# A helical minibinder against an FHA domain-containing protein

The target is an FHA domain-containing protein from Spirochaetales, possibly a single domain of it: MGFKYCKEGHVMDPSWKQCPVCLAPLRGWLVQLKDNLPGTVYTIHEGKSFIGSGADCEIRILDGNLSRQHAYMTIADSICSIVDLGNGALIKVNNCETVKTTLIDGDVIQLGDLSFKIKLL

The starting binder has 76 residues: SEEMIIKFLKEVIDRIEAGGMSDEEAEETIRQLFAVLFYLEDNGSDELAKILKRVTEILETILSEILEKQRREQNQ

A model of the two together, with the target as the first chain:
């Protein structure tokens, strides 16, 4: 019952030869905001990405009081959406609490104690 | 100012062409590119912001090529 991790730290099924997250096309960035300036930058790829403090999250954020699986983001057919998983503080998009919404370029997202701006290709 | 942004972009291009950029250097460069992008979106012309966004895409694409090359080698 072992786990396998790619060079970027994404969890893999031990039978896979390649990480599906790394193979998916780059679609944008989640840019942390610290006093309205860029902090840590996370890449966003086509498909579904869990966001949280857990080691099994494709977008792993270790500070800011995020739950282990806090939310997930889906990019398909040029549509980006985010869904709150109900395990911690409700996410906010453009300062509005939400359970699920579509994201567009430049939207501001609050996850736990942290704020991010999304930049979509 | 526009002159400072152009100088910064030339320095980034020169550093990329020199090669051997560490992950830490690349992360800092990307943060600086987004800082300039946010500044332009707030205080500059939309035209300059689109150009900088394109430069940021190019930089991230360069980093992503290493991952795609690894994928092609593993698929053979």
């Amino acid at each position: 019952m072992g786990f396998k991790y790619c060079k970027e730290g994404h969890v893999m099924d031990p039978s896979w030869k390649q990480c599906p997250v790394c193979l998916a096309p780059l679609r944008g960035w989640l840019v942390q905001l610290k006093d309205n300036l860029p902090g840590t930058v996370y890449t966003i790829h086509e498909g579904k990405s869990f966001i949280g403090s857990g080691a099994d999250c494709e977008i792993r954020i270790l500070d800011g009081n995020l739950s282990r699986q806090h939310a997930y983001m889906t990019i398909a057919d040029s549509i980006c959406s985010i869904v709150d998983l109900g395990n911690g503080a409700l996410i906010k998009v453009n300062n509005c609490e939400t359970v699920k919404t579509t994201l567009i370029d430049g939207d501001v997202i609050q996850l736990g104690d942290l704020s991010f701006k999304i930049k979509l290709l | 100012s526009e002159e400072m942004i152009i100088k910064f972009l030339k320095e980034v291009i020169d550093r990329i062409e020199a090669g051997g950029m560490s992950d830490e250097e690349a992360e800092e460069t990307i943060r600086q590119l987004f800082a300039v992008l946010f500044y332009l979106e707030d205080n500059g012309s939309d035209e300059l912001a689109k150009i900088l966004k394109r430069v940021t895409e190019i930089l991230e694409t360069i980093l992503s090529e290493i991952l795609e090359k690894q994928r092609r080698e593993q698929n053979q």

The site is a face of the target's β-strands, where Trp29, Val31, Leu33, Pro38 and Val41 form a nonpolar surface bordered by Lys117 and Lys119. Nearby lie the polar Thr43 and His45 and the loop residues Leu26 and Leu121. The binder lays its second helix across the strands, while its third runs past target Trp29.

Every structure here is computed, and every binding outcome is inferred from those structures without measurement. Each variant is built on the template, the best design so far, and its edits carry forward only if it becomes the new template.

## Helix 2 on the strand face

The first variant combines Phe34Ile, Leu37Met and Glu57Asp. Binder Phe34 lies against target Trp29, Val31, Pro38, Val41 and Lys119. Binder Leu37 also meets Lys119, while Glu57 in helix 3 has no regular partner. The predicted affinity conferred by these edits trails that of the template. The model cannot place the variant reliably, perhaps because isoleucine covers less of the strand face than a phenyl ring.

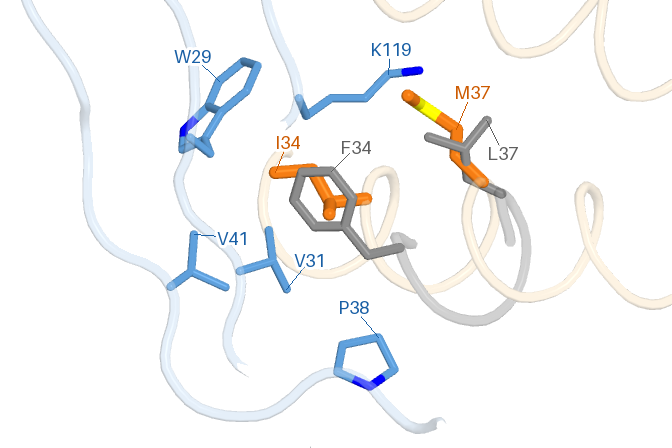
Phe34Ile and Leu37Met near target Trp29, Val31 and Lys119, with old side chains gray, new ones orange and target residues blue. Here and below, any dashes link polar atoms that lie close in one sampled model; the text follows the consensus of the predictions, so the two can differ.

Next come Ala35Ser and Gln74Asn. Binder Ala35 rests on target Pro38, and Gln74 grazes target Lys17 and Gln18. When these edits enter the binder, predicted affinity rises sharply, and the variant becomes the template. Ser35 stays on Pro38, while Asn74 makes no lasting contact. The binder shifts, and its Phe38 exchanges target Leu33 for Lys119. These contacts do not explain so large a gain.

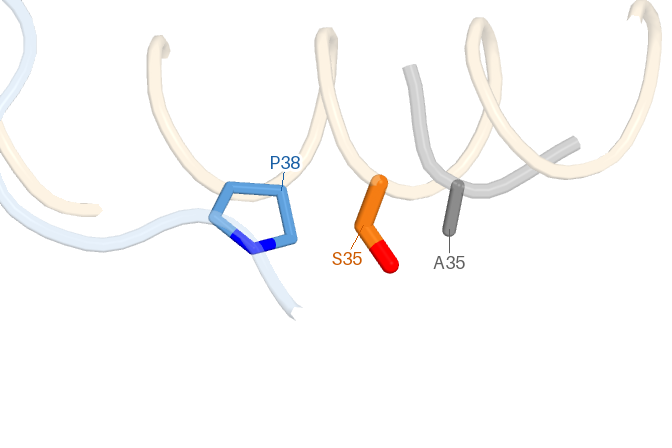
Ala35Ser beside target Pro38.

Ile30Phe, Ser35Gly, Phe38Leu and Glu41His all fall in helix 2. Ile30 touches target Val41, Ser35 touches Pro38, and Phe38 spans target Val31, Pro38, Lys117 and Lys119. Glu41 forms a salt bridge with Lys119, though it also lies near the target's like-charged Asp105. The set is likely a major setback. No dependable binding mode emerges. A smaller side chain at 38, a lost charge pair and a helix-loosening glycine could each contribute.

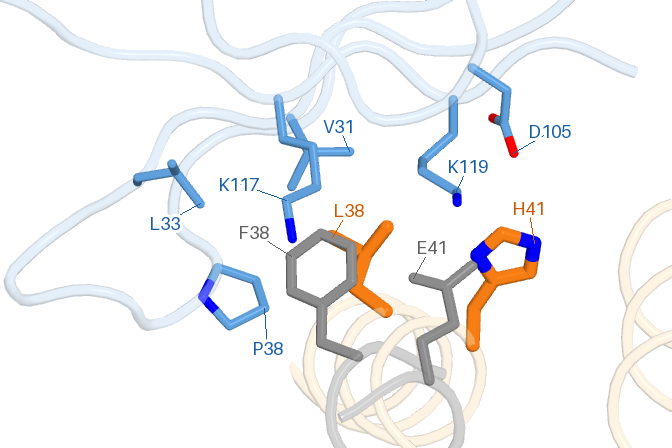
Phe38Leu and Glu41His, overlaid on the template's pose, with target Val31, Pro38, Asp105 and Lys119.

## Helices 2 and 3 around target Trp29

Glu60Lys, Glu68Tyr and Arg72Gly alter helix 3. Glu60 hydrogen-bonds to target Trp29 and touches Leu26 and Thr43. Binder Glu68 brushes target Glu8, and Arg72 has no steady partner. Against the target, this variant is predicted to perform far worse than the template. In a shifted pose, Lys60 meets target Trp29 and Leu121, and Tyr68 meets target Lys7. Lysine's side chain cannot accept the indole hydrogen bond, and glycine may fray the helix.

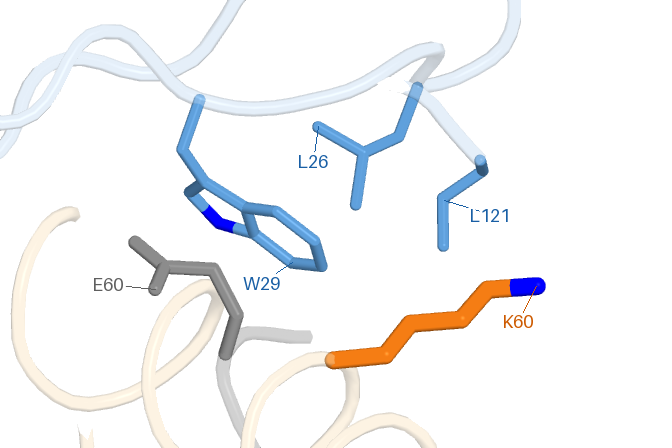
Glu60Lys with target Leu26, Trp29 and Leu121, the template overlaid on the variant's pose.

Phe34Met and Thr61Ile replace the ring lying on target Trp29 and Val31 and a helix 3 threonine with no settled contact. The binder with this pair is modelled as a much weaker hit than the template. Its placement is uncertain, so no contact accounts for the loss.

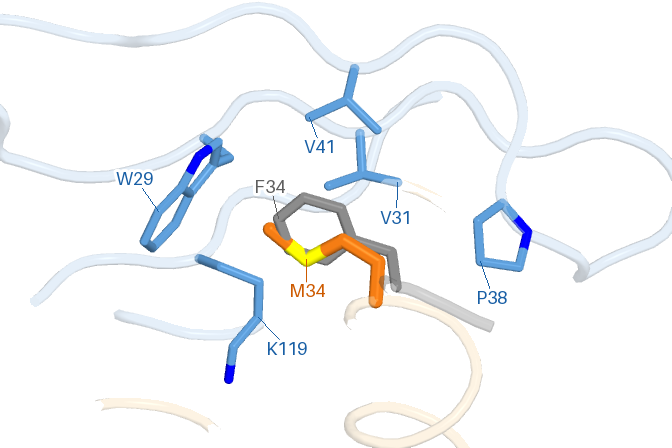
Phe34Met among target Trp29, Val31, Pro38, Val41 and Lys119.

Another variant carries Arg31Ala, Phe38Ile, Glu57Gly and Glu60Gln. Arg31 lies along target Pro38 and Gly39, and Phe38 covers the Val31 patch. Glu57 now touches target Trp29 and Leu121, beside the hydrogen bond from Glu60 to Trp29. Introducing these edits is expected to lower binding greatly. The model finds no convincing pose, plausibly because several contacting side chains shrink at once.

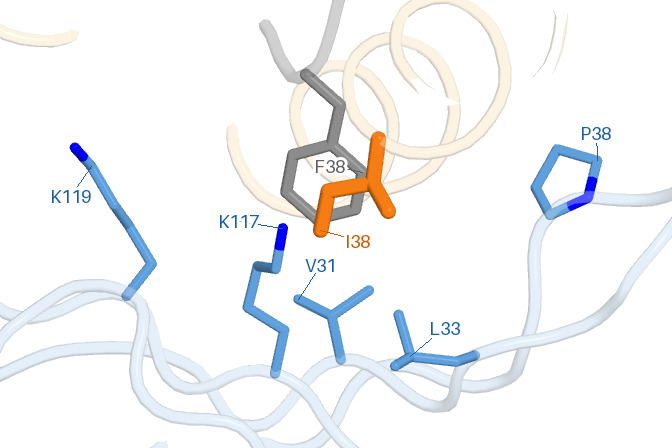
Phe38Ile near target Val31, Leu33, Pro38 and Lys117.

Phe38Tyr, Glu41Trp, Glu57Leu and Arg71Ile change the ring over target Val31, the salt bridge to Lys119, a contact with Trp29 and Leu121, and an arginine now without a partner. The computed affinity falls far below that of the template. The bound arrangement is unresolved. Tyrosine's hydroxyl may suit the nonpolar patch poorly, and tryptophan offers Lys119 no countercharge.

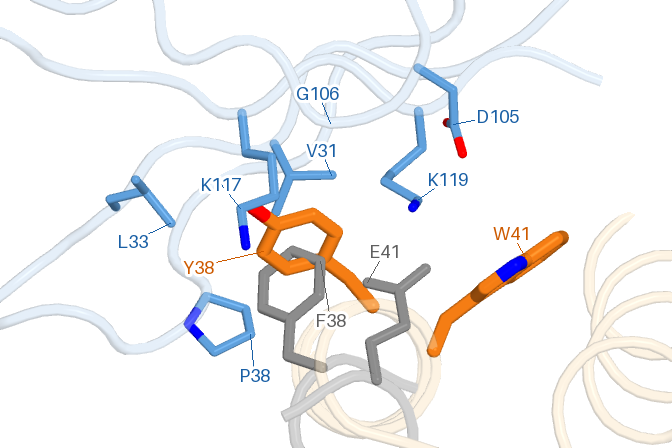
Phe38Tyr and Glu41Trp, overlaid on the template's pose, near target Val31, Asp105, Lys117 and Lys119.

Met4Lys, in helix 1, and Thr61Ile replace residues that make no consistent contact with the target. When the pair enters the binder, predicted affinity falls steeply. Neither new residue engages the target, although the binder moves and its Phe38 regains target Leu33. The contacts leave the loss unexplained, but a charge at position 4 might disturb the binder's own packing.

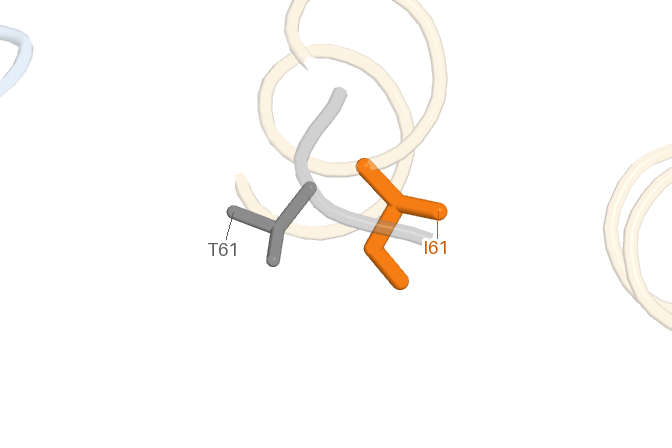
Thr61Ile, with no target residue near enough to draw.

Arg31Gly, Phe34Ile, Leu37Phe and Glu68Leu follow. Arg31 meets target Pro38 and Gly39, and Phe34 covers the middle of the site, while Leu37 and Glu68 skim target Lys119 and Glu8, respectively. These edits are likely a severe setback. The binder docks differently: Ile34 keeps target Trp29 and Lys119 but loses Val31, Pro38 and Val41. Gly31 makes only glancing contact, and Phe37 and Leu68 find no partner. Short, β-branched isoleucine again seems a poor fit at 34.

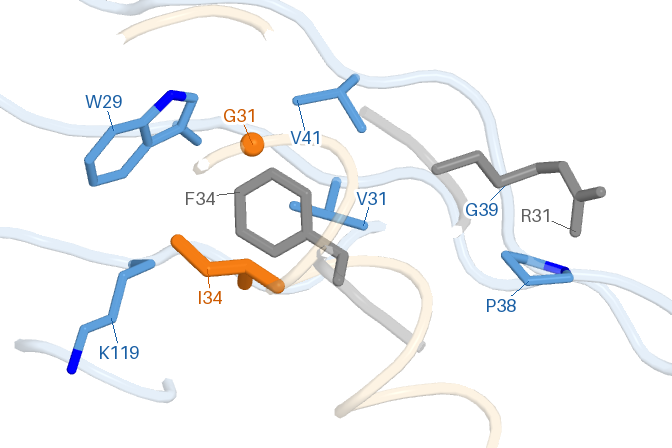
Phe34Ile and Arg31Gly with target Trp29, Val31, Pro38 and Gly39.

Phe34Met, Glu60Leu and Thr61Ile together replace the ring on target Trp29, the glutamate hydrogen-bonded to that tryptophan, and the unengaged threonine. Against the target, the variant is predicted to perform better than the template, and it takes over that role. Met34 contacts target Trp29, Val31 and Pro38, Leu60 leans on Trp29, and Ile61 reaches Leu26, Trp29 and Leu121.

Phe34Met and Thr61Ile fare badly as a pair, so Glu60Leu makes the difference in this background. Removing the charge probably lets these side chains form a continuous nonpolar cluster around Trp29. Whether Glu60Leu would help alone is untested.

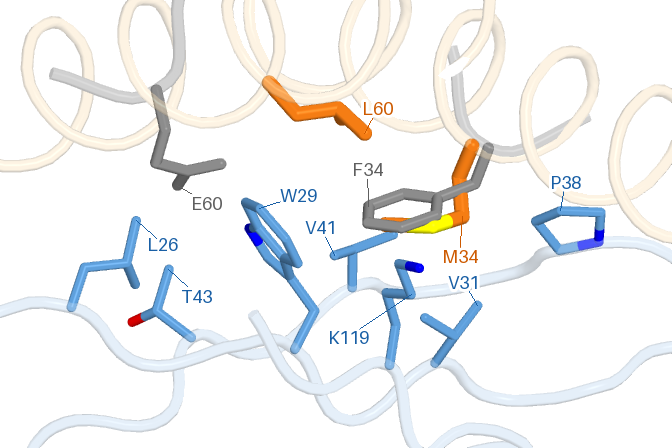
Phe34Met and Glu60Leu around target Trp29, with Leu26, Val31 and Thr43.

The next edits are Phe38Gln, Glu57Trp and Arg71His. In the new template, Phe38 sits against target Val31, Leu33, Pro38 and Lys117, Glu57 grazes Trp29, and Arg71 is unengaged. This binder is modelled as a far weaker hit than the template. It has no trustworthy pose. Polar glutamine is presumably a poor cover for the nonpolar patch, though a bulky Trp57 could also interfere.

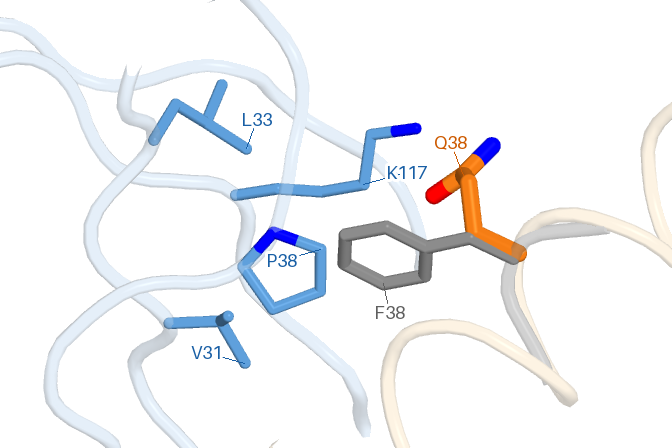
Phe38Gln, overlaid on the template's pose, with target Val31, Leu33, Pro38 and Lys117.

## The patch at target Leu26 and Leu121

Ile61Val comes with Glu68Pro, Arg71Ala and Gln76Arg. Ile61 contacts target Leu26, Trp29 and Leu121, and Glu68 now hydrogen-bonds to target Thr43 and His45. Arg71 and Gln76 lack regular partners. Introducing these edits is predicted to lower binding. The pose adjusts and Val61 keeps the same neighbors, but Pro68 loses the hydrogen bonds. That loss, along with proline's tendency to break helices, is a plausible cause.

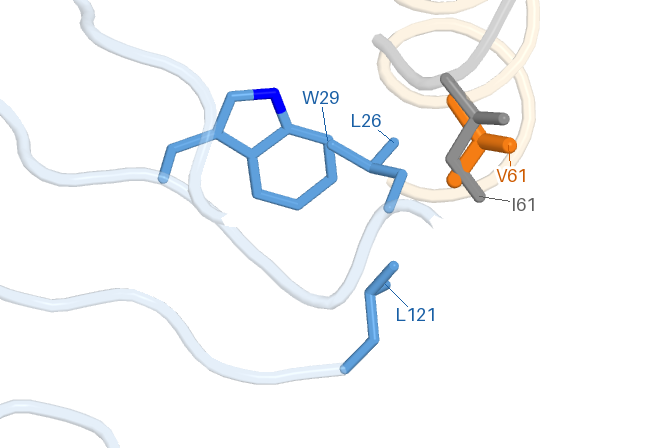
Ile61Val against target Leu26, Trp29 and Leu121.

Ile61Tyr and Arg71Tyr replace the isoleucine on that same patch and the unengaged arginine. The predicted affinity conferred by the tyrosines trails that of the template. Tyr61 touches only target Leu26, and Tyr71 gains no partner. The long, rigid ring appears unable to settle against Trp29 and Leu121.

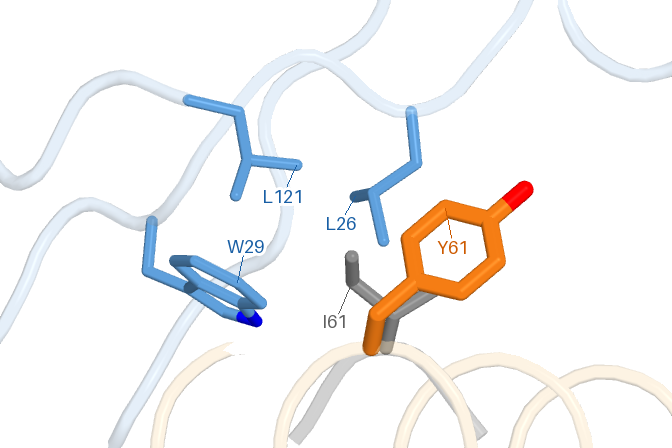
Ile61Tyr with target Leu26, Trp29 and Leu121.

Met34Ile, Leu37Phe, Glu41Lys and Ile61Tyr span both contact helices. Met34 and Ile61 flank target Trp29, while Leu37 brushes target Lys119 and Glu41 pairs with it. When these edits enter the binder, computed affinity drops sharply. Ile34 retains only Trp29, Tyr61 only Leu26, and Phe37 and Lys41 hold no contact. As the binder shifts, its Ser35 and Phe38 leave target Pro38, and Phe38 also leaves Val31. Thinner packing and a lost salt bridge probably compound each other.

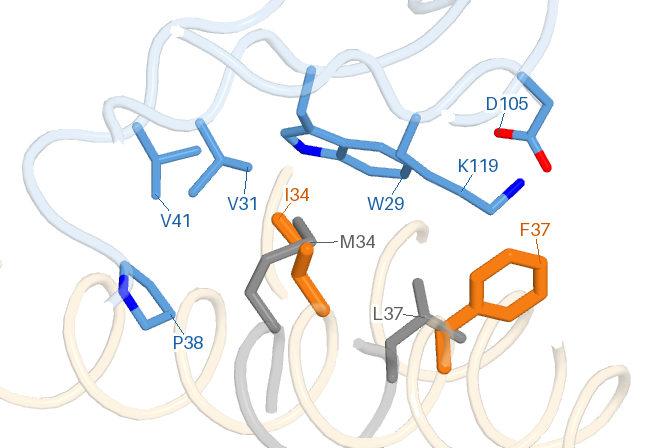
Met34Ile and Leu37Phe near target Trp29, Val31, Pro38 and Lys119.

Arg31Lys, Glu41Gln, Ile61Met and Arg71Pro alter the contact with target Pro38 and Gly39, the Lys119 salt bridge, the residue on the leucine patch, and the free arginine. Together they are likely a setback. In a shifted pose, Met61 keeps isoleucine's partners and Pro71 meets target Ser15, but Lys31 loses Pro38 and Gln41 only skims Asp105 and Lys119. The missing charge pair or the helical proline may be responsible.

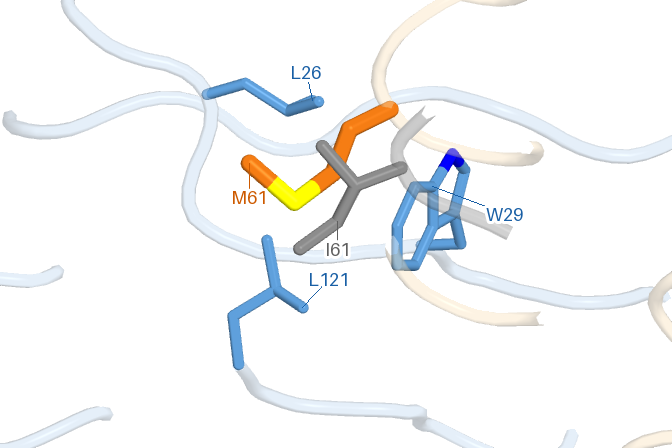
Ile61Met beside target Leu26, Trp29 and Leu121.

## The rim of the interface

Glu2Arg and Leu9Asn in helix 1 accompany Glu57Thr and Asn74Glu in helix 3. Of the old residues, only Glu57 reaches the target, lightly, at Trp29. Against the target, this variant is predicted to outperform the template, and it becomes the new one. Thr57 grazes target Trp29 and Leu121, while the others remain unengaged. So small a change in contacts does not explain the gain.

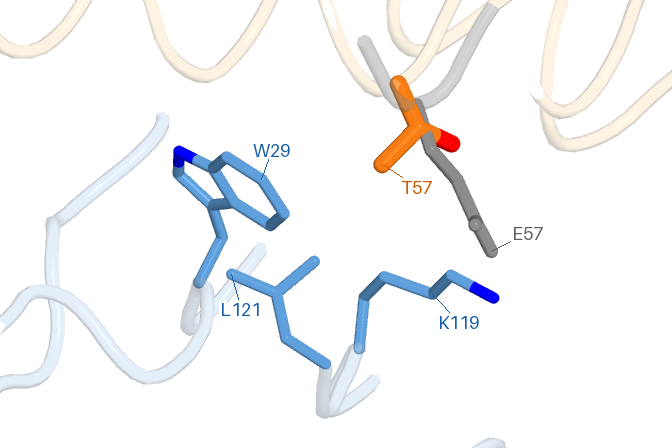
Glu57Thr near target Trp29, Lys119 and Leu121.

Ser35Trp and Asn75Gln replace the serine on target Pro38 and an asparagine that brushes target Ser15. The binder with these edits is modelled as a comparable hit to the template, which is retained. Trp35 still rests on Pro38, and Gln75 has no lasting contact. Position 35 seems to have room for bulk without profiting from it.

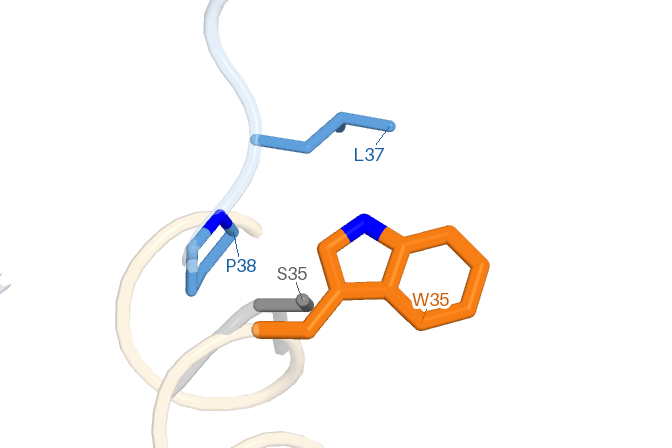
Ser35Trp beside target Leu37 and Pro38.

## The interface as a whole

The best design carries Glu2Arg, Leu9Asn, Phe34Met, Ala35Ser, Glu57Thr, Glu60Leu, Thr61Ile and Gln74Glu, the last by way of asparagine. Its interface is modelled with confidence, and its predicted binding far exceeds that of the starting binder.

Its sequence is: SREMIIKFNKEVIDRIEAGGMSDEEAEETIRQLMSVLFYLEDNGSDELAKILKRVTTILLIILSEILEKQRREENQ

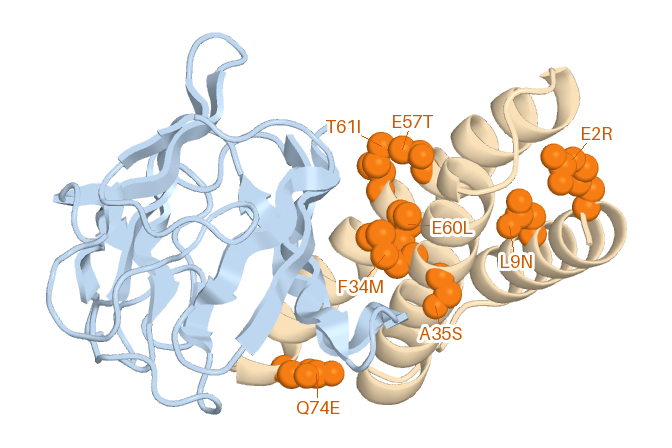
The final complex, with the target pale blue, the binder pale orange and side chains that differ from the start as orange spheres.

The predictions favor a nonpolar cluster around target Trp29, made of binder Met34, Leu60 and Ile61 in combination, with Ser64 hydrogen-bonding to the tryptophan. They also favor phenylalanine at binder position 38, over target Val31, Leu33, Pro38 and Lys117. Binder Ile30 covers target Val41, and Arg31 hydrogen-bonds to the backbone of target Pro38, beside which position 35 accepts serine or tryptophan. At the edges, the predictions favor glutamates: at 41 for target Lys119, and at 68 for target Thr43 and His45.

They disfavor variants with isoleucine at 34, lysine at 60, tyrosine at 61, any tested replacement of Phe38 or Glu41, or new glycines or prolines in the contact helices. Because every variant carries several edits, these are patterns across combinations, and an edit's value can depend on its neighbors.